Substitutions in a nanobody modelled against bacterial D-tyrosyl-tRNA(Tyr) deacylase

The surface that the nanobody covered on bacterial D-tyrosyl-tRNA(Tyr) deacylase comprised a helical face and an adjoining loop and strand, with nonpolar patches set among charged side chains. All structures and binding outcomes were computational estimates, and none was measured.

Target sequence: MISHVVMWKLKNISEGDEVVRRLKNLEGKIPGLISIEAGADTNRSDAAWDVVLISTHESKDALDSYQVHPDHMEVKKFIGSVAAERAVVDFSGS

Starting nanobody sequence: QVQLVESGGGLVQAGGSLRLSCAASGSSVSGYSIGWYRQAPGKQRELVAAIFTSGGTNYADSVKGRFTLSRDNAKNTVYLQMNSLKPEDTAVYYCNVVESLLYWGQGTQVTVSS

The predicted pose of the binder on its target:
Amino acid sequence: MISHVVMWKLKNISEGDEVVRRLKNLEGKIPGLISIEAGADTNRSDAAWDVVLISTHESKDALDSYQVHPDHMEVKKFIGSVAAERAVVDFSGS
Amino acid sequence: QVQLVESGGGLVQAGGSLRLSCAASGSSVSGYSIGWYRQAPGKQRELVAAIFTSGGTNYADSVKGRFTLSRDNAKNTVYLQMNSLKPEDTAVYYCNVVESLLYWGQGTQVTVSS
């Protein structure tokens, strides 16, 4: 099982709710995606990023398939149009 | 930090071949999962093929058996070999980092005449 954690800084933080909505809409649509959660940062600390995705995948192959799935690609195209920066950590849970 | 530049497009007759290049600079191409995308007139951009950091590949059904991805780490380049080209393969072809899709290059035009 692979945990996939992504954060974005947005060009305009007003787009955060739409990013979250599109990410959450992937739930149940992609084979090998176990769980998906997304949220916009609310505390707004000095080090805060703007939006987070937390998803879990059955395997590395499942994560790769997720990255090229048509439904996810549409979400990535939208996020790519509104995001300034992206950071990611992928790790195995035990 | 990785910059990608597409090249190798052109005009070719149906049944012909072209090899597209995705040249990387600023970083090693082997550290990224790279995808080729295409956009035909009046259509949305679609994934054609991807090569993952593991070396695994994914191909759209419409190009399986005709298109082949490869990576040359010495030249810091990903290639898309396109064989048995059809008029419906006519499009602007782009390469990008699969996970982010933050920026798109100019692309390279492929035109397949009957």

Residues were numbered sequentially along each chain, not by an antibody scheme. Every substitution was in the nanobody, and each design was built on and compared with the template, the best design up to that point. The starting nanobody was the first template, and a template was replaced only where stated.

Design 1, combining p.Phe52His in CDR2 with p.Leu101Val and p.Tyr103Phe in CDR3, was predicted to be strongly affinity-lowering. In the template, Phe52 lay against target Asp64 and Val68, Leu101 lay against target Met73 and Lys76, and Tyr103 grazed target Ala84. The variant could not be placed with confidence, and no single substitution could be blamed.

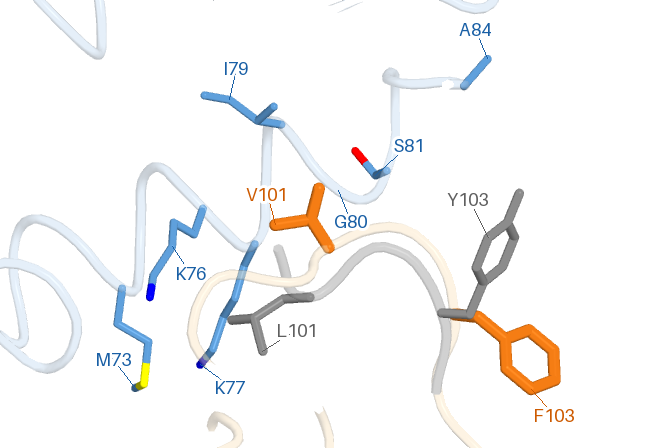
Substitutions p.Leu101Val and p.Tyr103Phe overlaid on the template pose near target Met73, Lys76 and Ala84, with old side chains gray, new ones orange and target residues blue. Each close-up shows one of several predicted models, with close polar atoms joined by dashes; a bond that most other predictions lack is treated as absent in the text.

Relative to the template, p.Ser100Arg in CDR3 (design 2) greatly weakened the predicted association. Ser100 had only brushed target Lys76, Gly80 and Arg86. No reliable pose emerged, but a long cation would plausibly be crowded and repelled between those two basic residues.

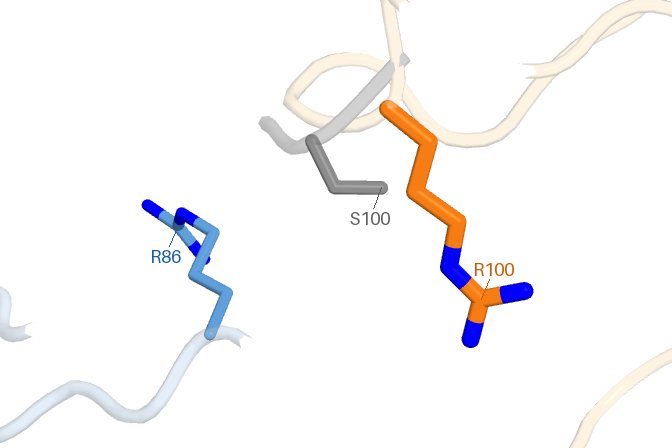
Substitution p.Ser100Arg overlaid on the template pose beside target Arg86.

In the p.Ser100Leu variant (design 3), the modelled interaction was weakened, and the pose was again uncertain. Leucine is uncharged, so bulk or the loss of a polar group may also have mattered at this site.

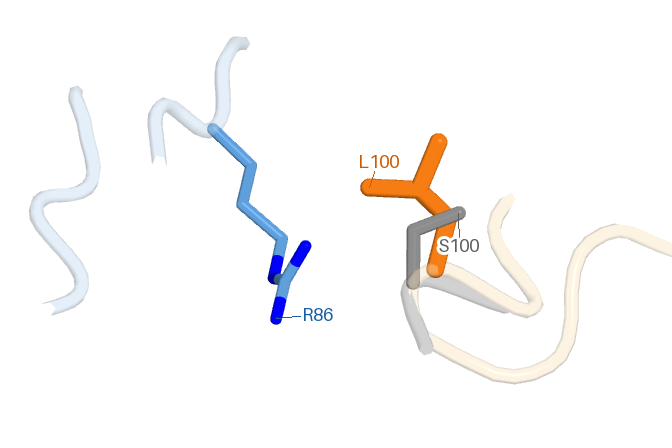
Substitution p.Ser100Leu beside target Arg86.

Design 4, p.Leu102Met in CDR3, was predicted to be strongly affinity-enhancing. Leu102 had rested on target Ala83 alone, whereas Met102 extended across Ala83, Ala84 and Glu85. The longer, unbranched side chain probably fitted better along the start of the target strand. This design became the template.

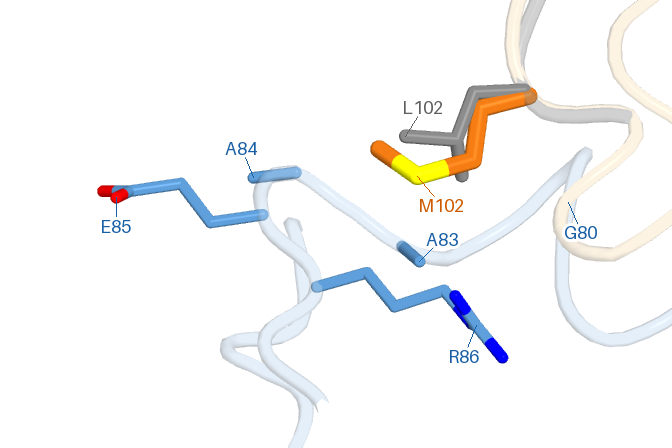
Substitution p.Leu102Met with target Ala83, Ala84 and Glu85.

Against the new template, p.Asn58Tyr in CDR2 with p.Ser100Thr and p.Met102Leu (design 5) greatly weakened the computed association. Tyr58 kept the contact that asparagine had made with target Val68, and Thr100 settled against target Arg86, but Leu102 again reached only Ala83. Binder Glu99 lost both a salt bridge to target Arg86 and its proximity to the like-charged Asp90. Given design 4, removing the methionine probably explained at least part of the decline.

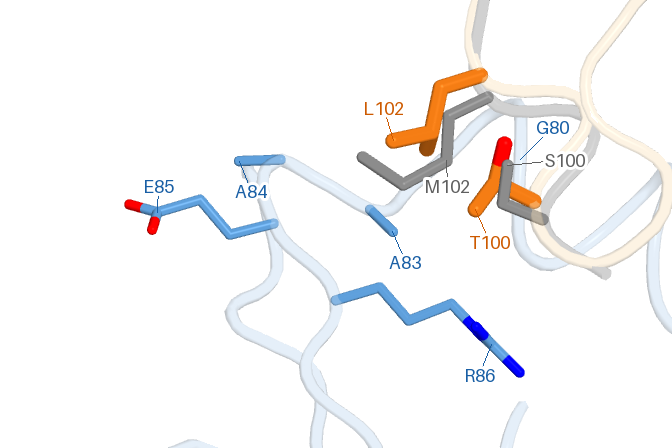
Substitutions p.Met102Leu and p.Ser100Thr with target Ala83 to Arg86.

In the variant carrying p.Glu99Tyr and p.Tyr103Leu in CDR3 (design 6), the predicted interaction was much weakened. In this template, Glu99 contacted target Gln67 and paired with Arg86, while Tyr103 hydrogen-bonded to the backbone of target Ala84. Neither replacement could supply the same charge or hydrogen bond, although the lack of a dependable pose left the cause open.

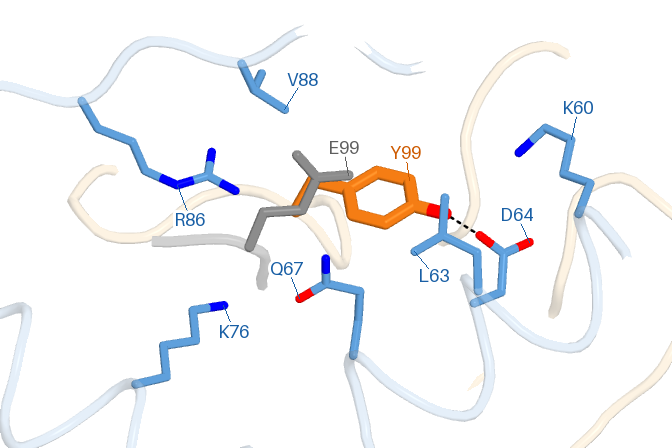
Substitution p.Glu99Tyr with target Gln67 and Arg86.

Design 7, p.Ser54Arg with p.Asn58Phe in CDR2, was predicted to be affinity-enhancing. Ser54 had scarcely reached target Asp64. Arg54 formed salt bridges with Asp61 and Asp64, lay along Lys60 and hydrogen-bonded to its backbone, while Phe58 maintained the contact with target Val68. Binder Glu99 moved away from both target Arg86 and Asp90. A cation suits the acidic helix surface, as an aromatic ring suits valine, but their contributions were not separated. Both were carried into the next template.

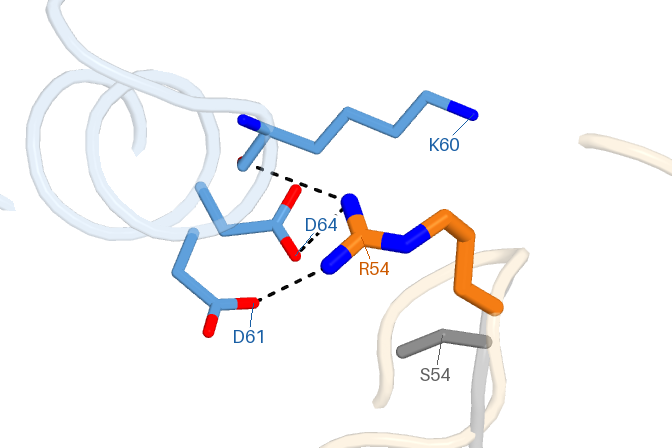
Substitution p.Ser54Arg with target Lys60, Asp61 and Asp64.

Relative to that template, p.Ser28Pro in CDR1 with p.Val98Leu and p.Ser100Asp in CDR3 (design 8) strengthened the predicted association. Position 28 made no persistent target contact before or after. Leu98 retained valine's contact with target Gln67 and its backbone hydrogen bond to Lys76, and additionally reached Val68. Asp100 lay against target Arg86, which also regained its salt bridge with binder Glu99 and came into contact with Met102. Added nonpolar reach and a small acid near a basic patch could both have helped. The template took on all three substitutions.

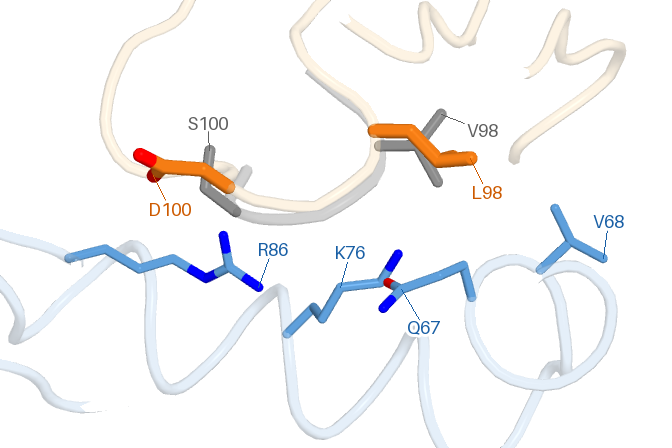
Substitutions p.Val98Leu and p.Ser100Asp with target Gln67, Val68, Lys76 and Arg86.

With p.Phe52Trp and p.Arg54Tyr (design 9), the modelled interaction was weakened. Trp52 preserved phenylalanine's contacts and, like Tyr54, hydrogen-bonded to target Asp64. However, the arginine's salt bridges and its hold on target Lys60 were gone, and binder Leu98 lost target Gln67. The neutral hydrogen bonds apparently did not make up for these losses.

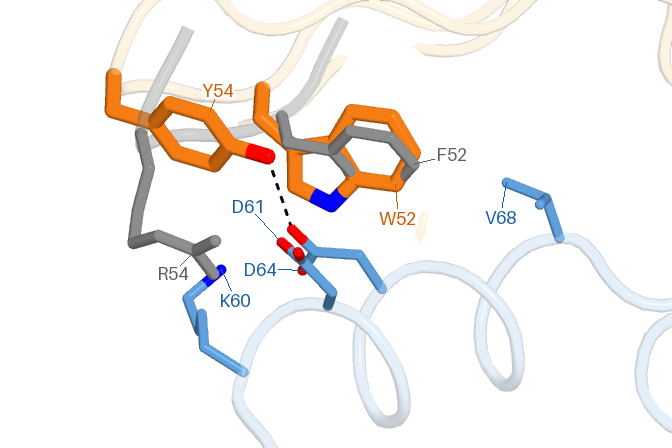
Substitutions p.Arg54Tyr and p.Phe52Trp with target Lys60, Asp61, Asp64 and Val68.

Design 10, p.Phe52Trp with p.Tyr103His, was predicted to be strongly affinity-lowering. Trp52 again hydrogen-bonded to target Asp64, and His103 gave up tyrosine's marginal contact with target Ala84. Binder Arg54 lost its bonds to target Lys60 and Asp61, and Leu98 again lost Gln67. The larger ring may have displaced neighbouring contacts, although tryptophan was not tested alone.

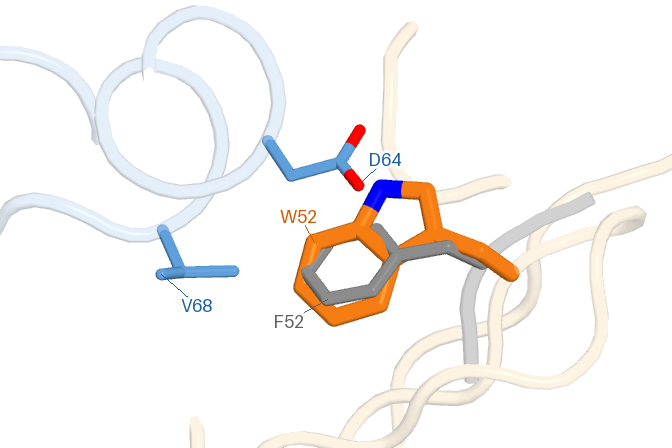
Substitution p.Phe52Trp with target Asp64 and Val68.

Compared with the template, p.Phe58Trp, p.Leu98Lys and p.Tyr103Asp together (design 11) greatly weakened the computed association. No trustworthy pose was obtained. Phe58 and Leu98 had both covered target Val68, and a lysine at 98 would put positive charge near that nonpolar patch and target Lys76, which was one possible cause.

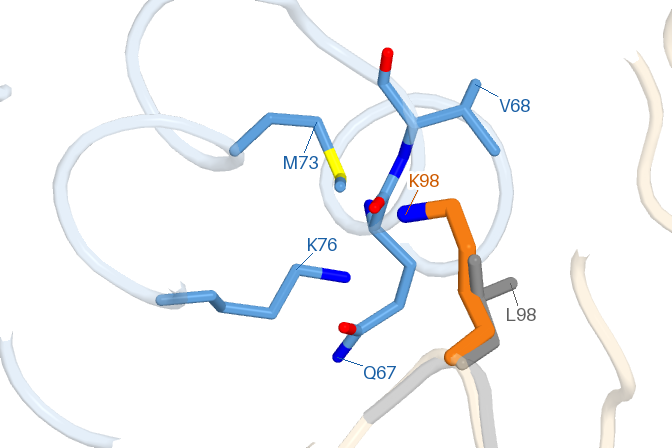
Substitution p.Leu98Lys overlaid on the template pose near target Gln67, Val68 and Lys76.

In the p.Met102Gln variant (design 12), the predicted interaction was weakened. Gln102 kept target Ala83 and Ala84 and hydrogen-bonded to the Ala84 backbone, but no longer contacted Glu85 or Arg86. Binder Glu99 gained a hydrogen bond to target Gln67. Because glutamine is similar to methionine in length, the result suggested that nonpolar coverage mattered more here than added hydrogen bonds.

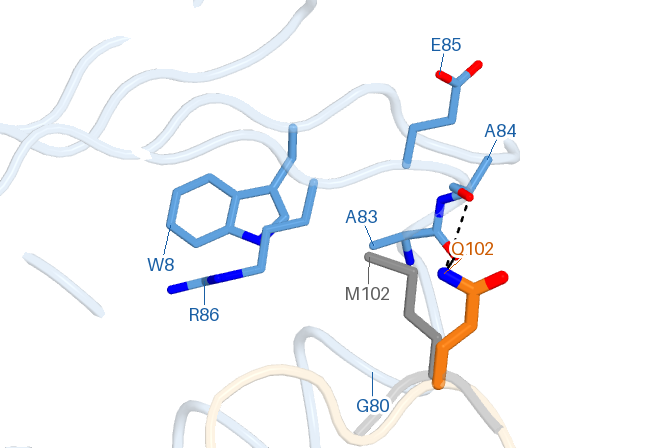
Substitution p.Met102Gln with target Ala83 to Arg86.

Design 13, which restored three starting residues through p.Arg54Ser, p.Leu98Val and p.Met102Leu, was predicted to be affinity-lowering. Ser54 merely grazed target Asp64, Val98 fell short of Val68, and Leu102 contacted Gly80, Ala83 and Glu85 but not Ala84 or Arg86. Binder Glu99 also lost a backbone hydrogen bond with target Arg86, and Leu101 lost contact with target Lys77. The decline could not be apportioned among the reversions.

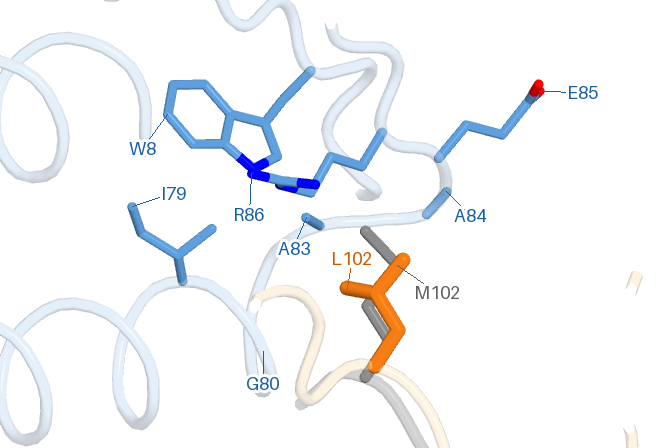
Substitution p.Met102Leu with target Gly80 and Ala83 to Arg86.

Relative to the template, p.Arg54Trp, p.Leu98Glu and p.Glu99Arg (design 14) greatly weakened the predicted association, and no pose was well supported. The combination removed the cation facing target Asp61 and Asp64, placed an acid near Val68, and reversed the charge facing Arg86. Any of these could have been costly.

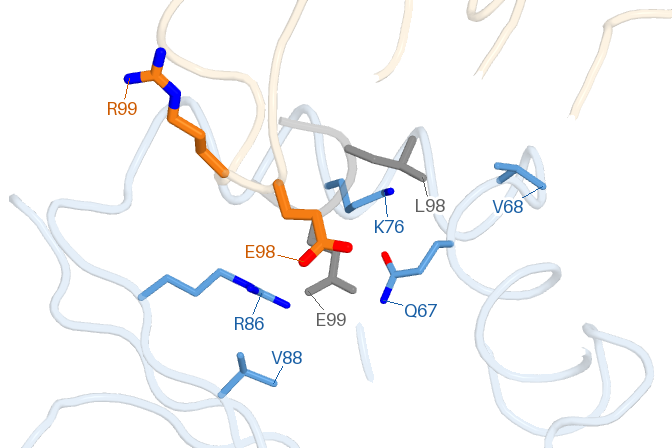
Substitutions p.Glu99Arg and p.Leu98Glu overlaid on the template pose near target Gln67, Val68 and Arg86.

With p.Leu101Val alone (design 15), the modelled interaction was much weakened. Leu101 had lain against target Lys76 and Lys77, whereas Val101 only skimmed Gly80. A new contact between binder Glu99 and target Arg86 did not compensate. The shorter side chain probably could not reach the hydrocarbon stems of the lysines, which may also have contributed in design 1.

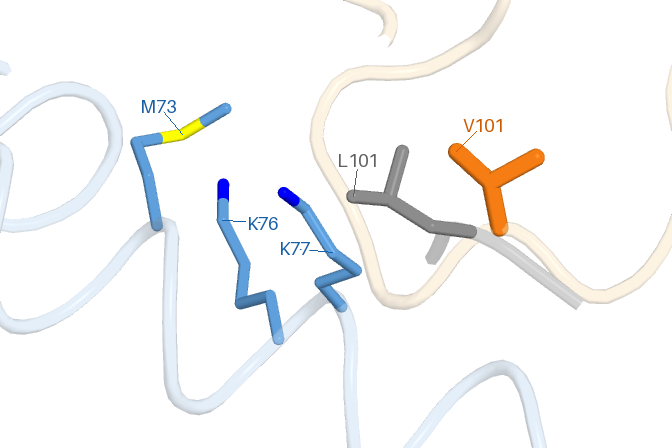
Substitution p.Leu101Val with target Met73, Lys76 and Lys77.

Design 16, p.Tyr103Val, was predicted to be roughly affinity-preserving and did not replace the template. The slight contact with target Ala84 disappeared, as did the hydrogen bond from binder Arg54 to the target Lys60 backbone. Neither appeared essential, which hinted that the companion substitutions mattered more in the earlier designs that altered Tyr103.

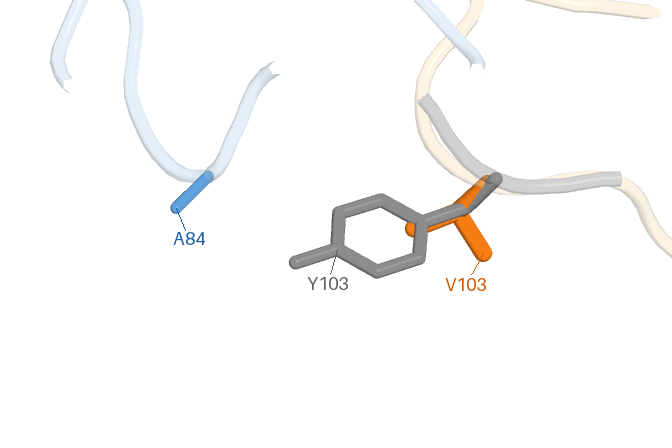
Substitution p.Tyr103Val beside target Ala84.

Against the template, p.Phe52Gln (design 17) greatly weakened the computed association. Gln52 stayed on target Asp64 and hydrogen-bonded to its backbone but lost Val68, and binder Leu98 lost target Gln67. A polar amide was apparently a poor replacement for a ring covering the valine.

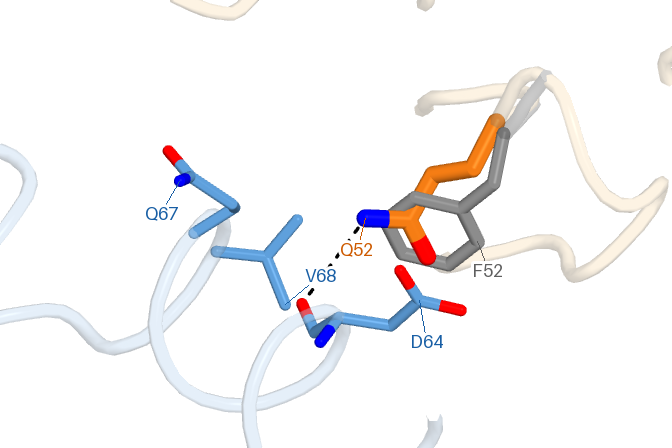
Substitution p.Phe52Gln with target Asp64, Gln67 and Val68.

In the variant carrying p.Arg54Lys, p.Phe58Leu and p.Leu101Ile (design 18), the predicted interaction was much weakened. Each substitution kept the charge or nonpolar character of its site but changed the shape presented to target Asp61 and Asp64, to Val68, or to Lys76 and Lys77, respectively. The pose was too uncertain for contacts to explain the result.

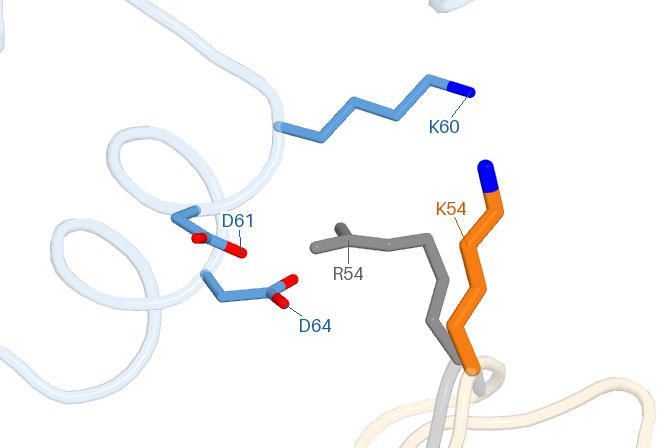
Substitution p.Arg54Lys overlaid on the template pose near target Lys60, Asp61 and Asp64.

Design 19, combining p.Phe52Asn, p.Glu99Asp and p.Leu101Gln, was predicted to be strongly affinity-lowering and could not be positioned reliably. It shortened the acid that paired with target Arg86 and introduced amides at two nonpolar contacts. The outcome was consistent with the sensitivity of positions 52 and 101 to single substitutions.

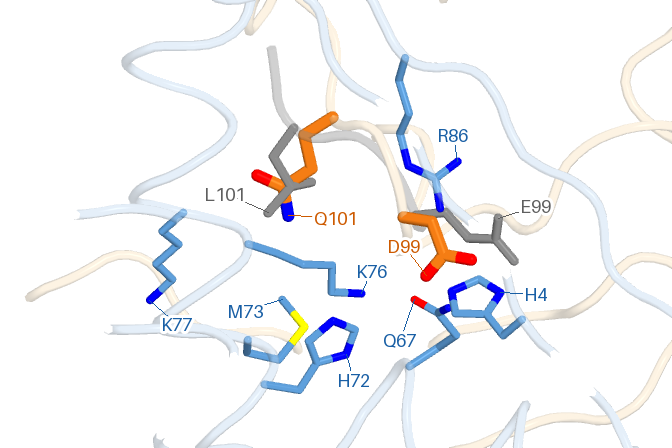
Substitutions p.Glu99Asp and p.Leu101Gln overlaid on the template pose near target Gln67, Lys76, Lys77 and Arg86.

Design 8 was the best overall, carrying p.Ser28Pro, p.Ser54Arg, p.Asn58Phe, p.Val98Leu, p.Ser100Asp and p.Leu102Met. Its interface was modelled with confidence, and its predicted binding was far stronger than that of the starting nanobody.

Final nanobody sequence: QVQLVESGGGLVQAGGSLRLSCAASGSPVSGYSIGWYRQAPGKQRELVAAIFTRGGTFYADSVKGRFTLSRDNAKNTVYLQMNSLKPEDTAVYYCNVLEDLMYWGQGTQVTVSS

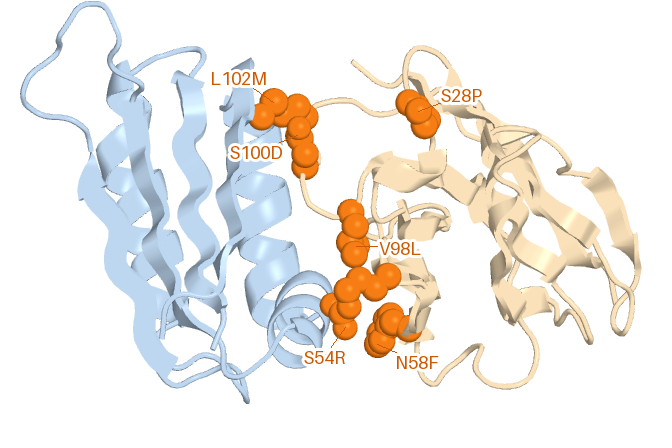
The final complex, with the target pale blue, the nanobody pale orange and the side chains that differ from the start as orange spheres.

Overall, the predictions favored nonpolar coverage of the target with complementary charges on either side. The clearest preferences, each supported by single substitutions, were for binder Phe52 over target Val68, Leu101 against target Lys76 and Lys77, and the long, flexible Met102 along target Ala83 to Arg86. Designs with several substitutions also supported Phe58 and Leu98 around target Val68, Arg54 facing target Asp61 and Asp64, and the acids Glu99 and Asp100 near target Arg86. Framework residues Tyr37, Arg45 and Leu47, which contacted target Val68, Met73 and Lys77, were never varied. Position 103 tolerated valine, and position 28 lay outside the interface.

The predictions disfavored trading nonpolar contact for hydrogen bonds at binder positions 52 and 102, shortening Leu101, and placing arginine or leucine at 100. Less conclusively, they argued against tryptophan at 52, charged residues at 98, and removal of the charges at 54 and 99.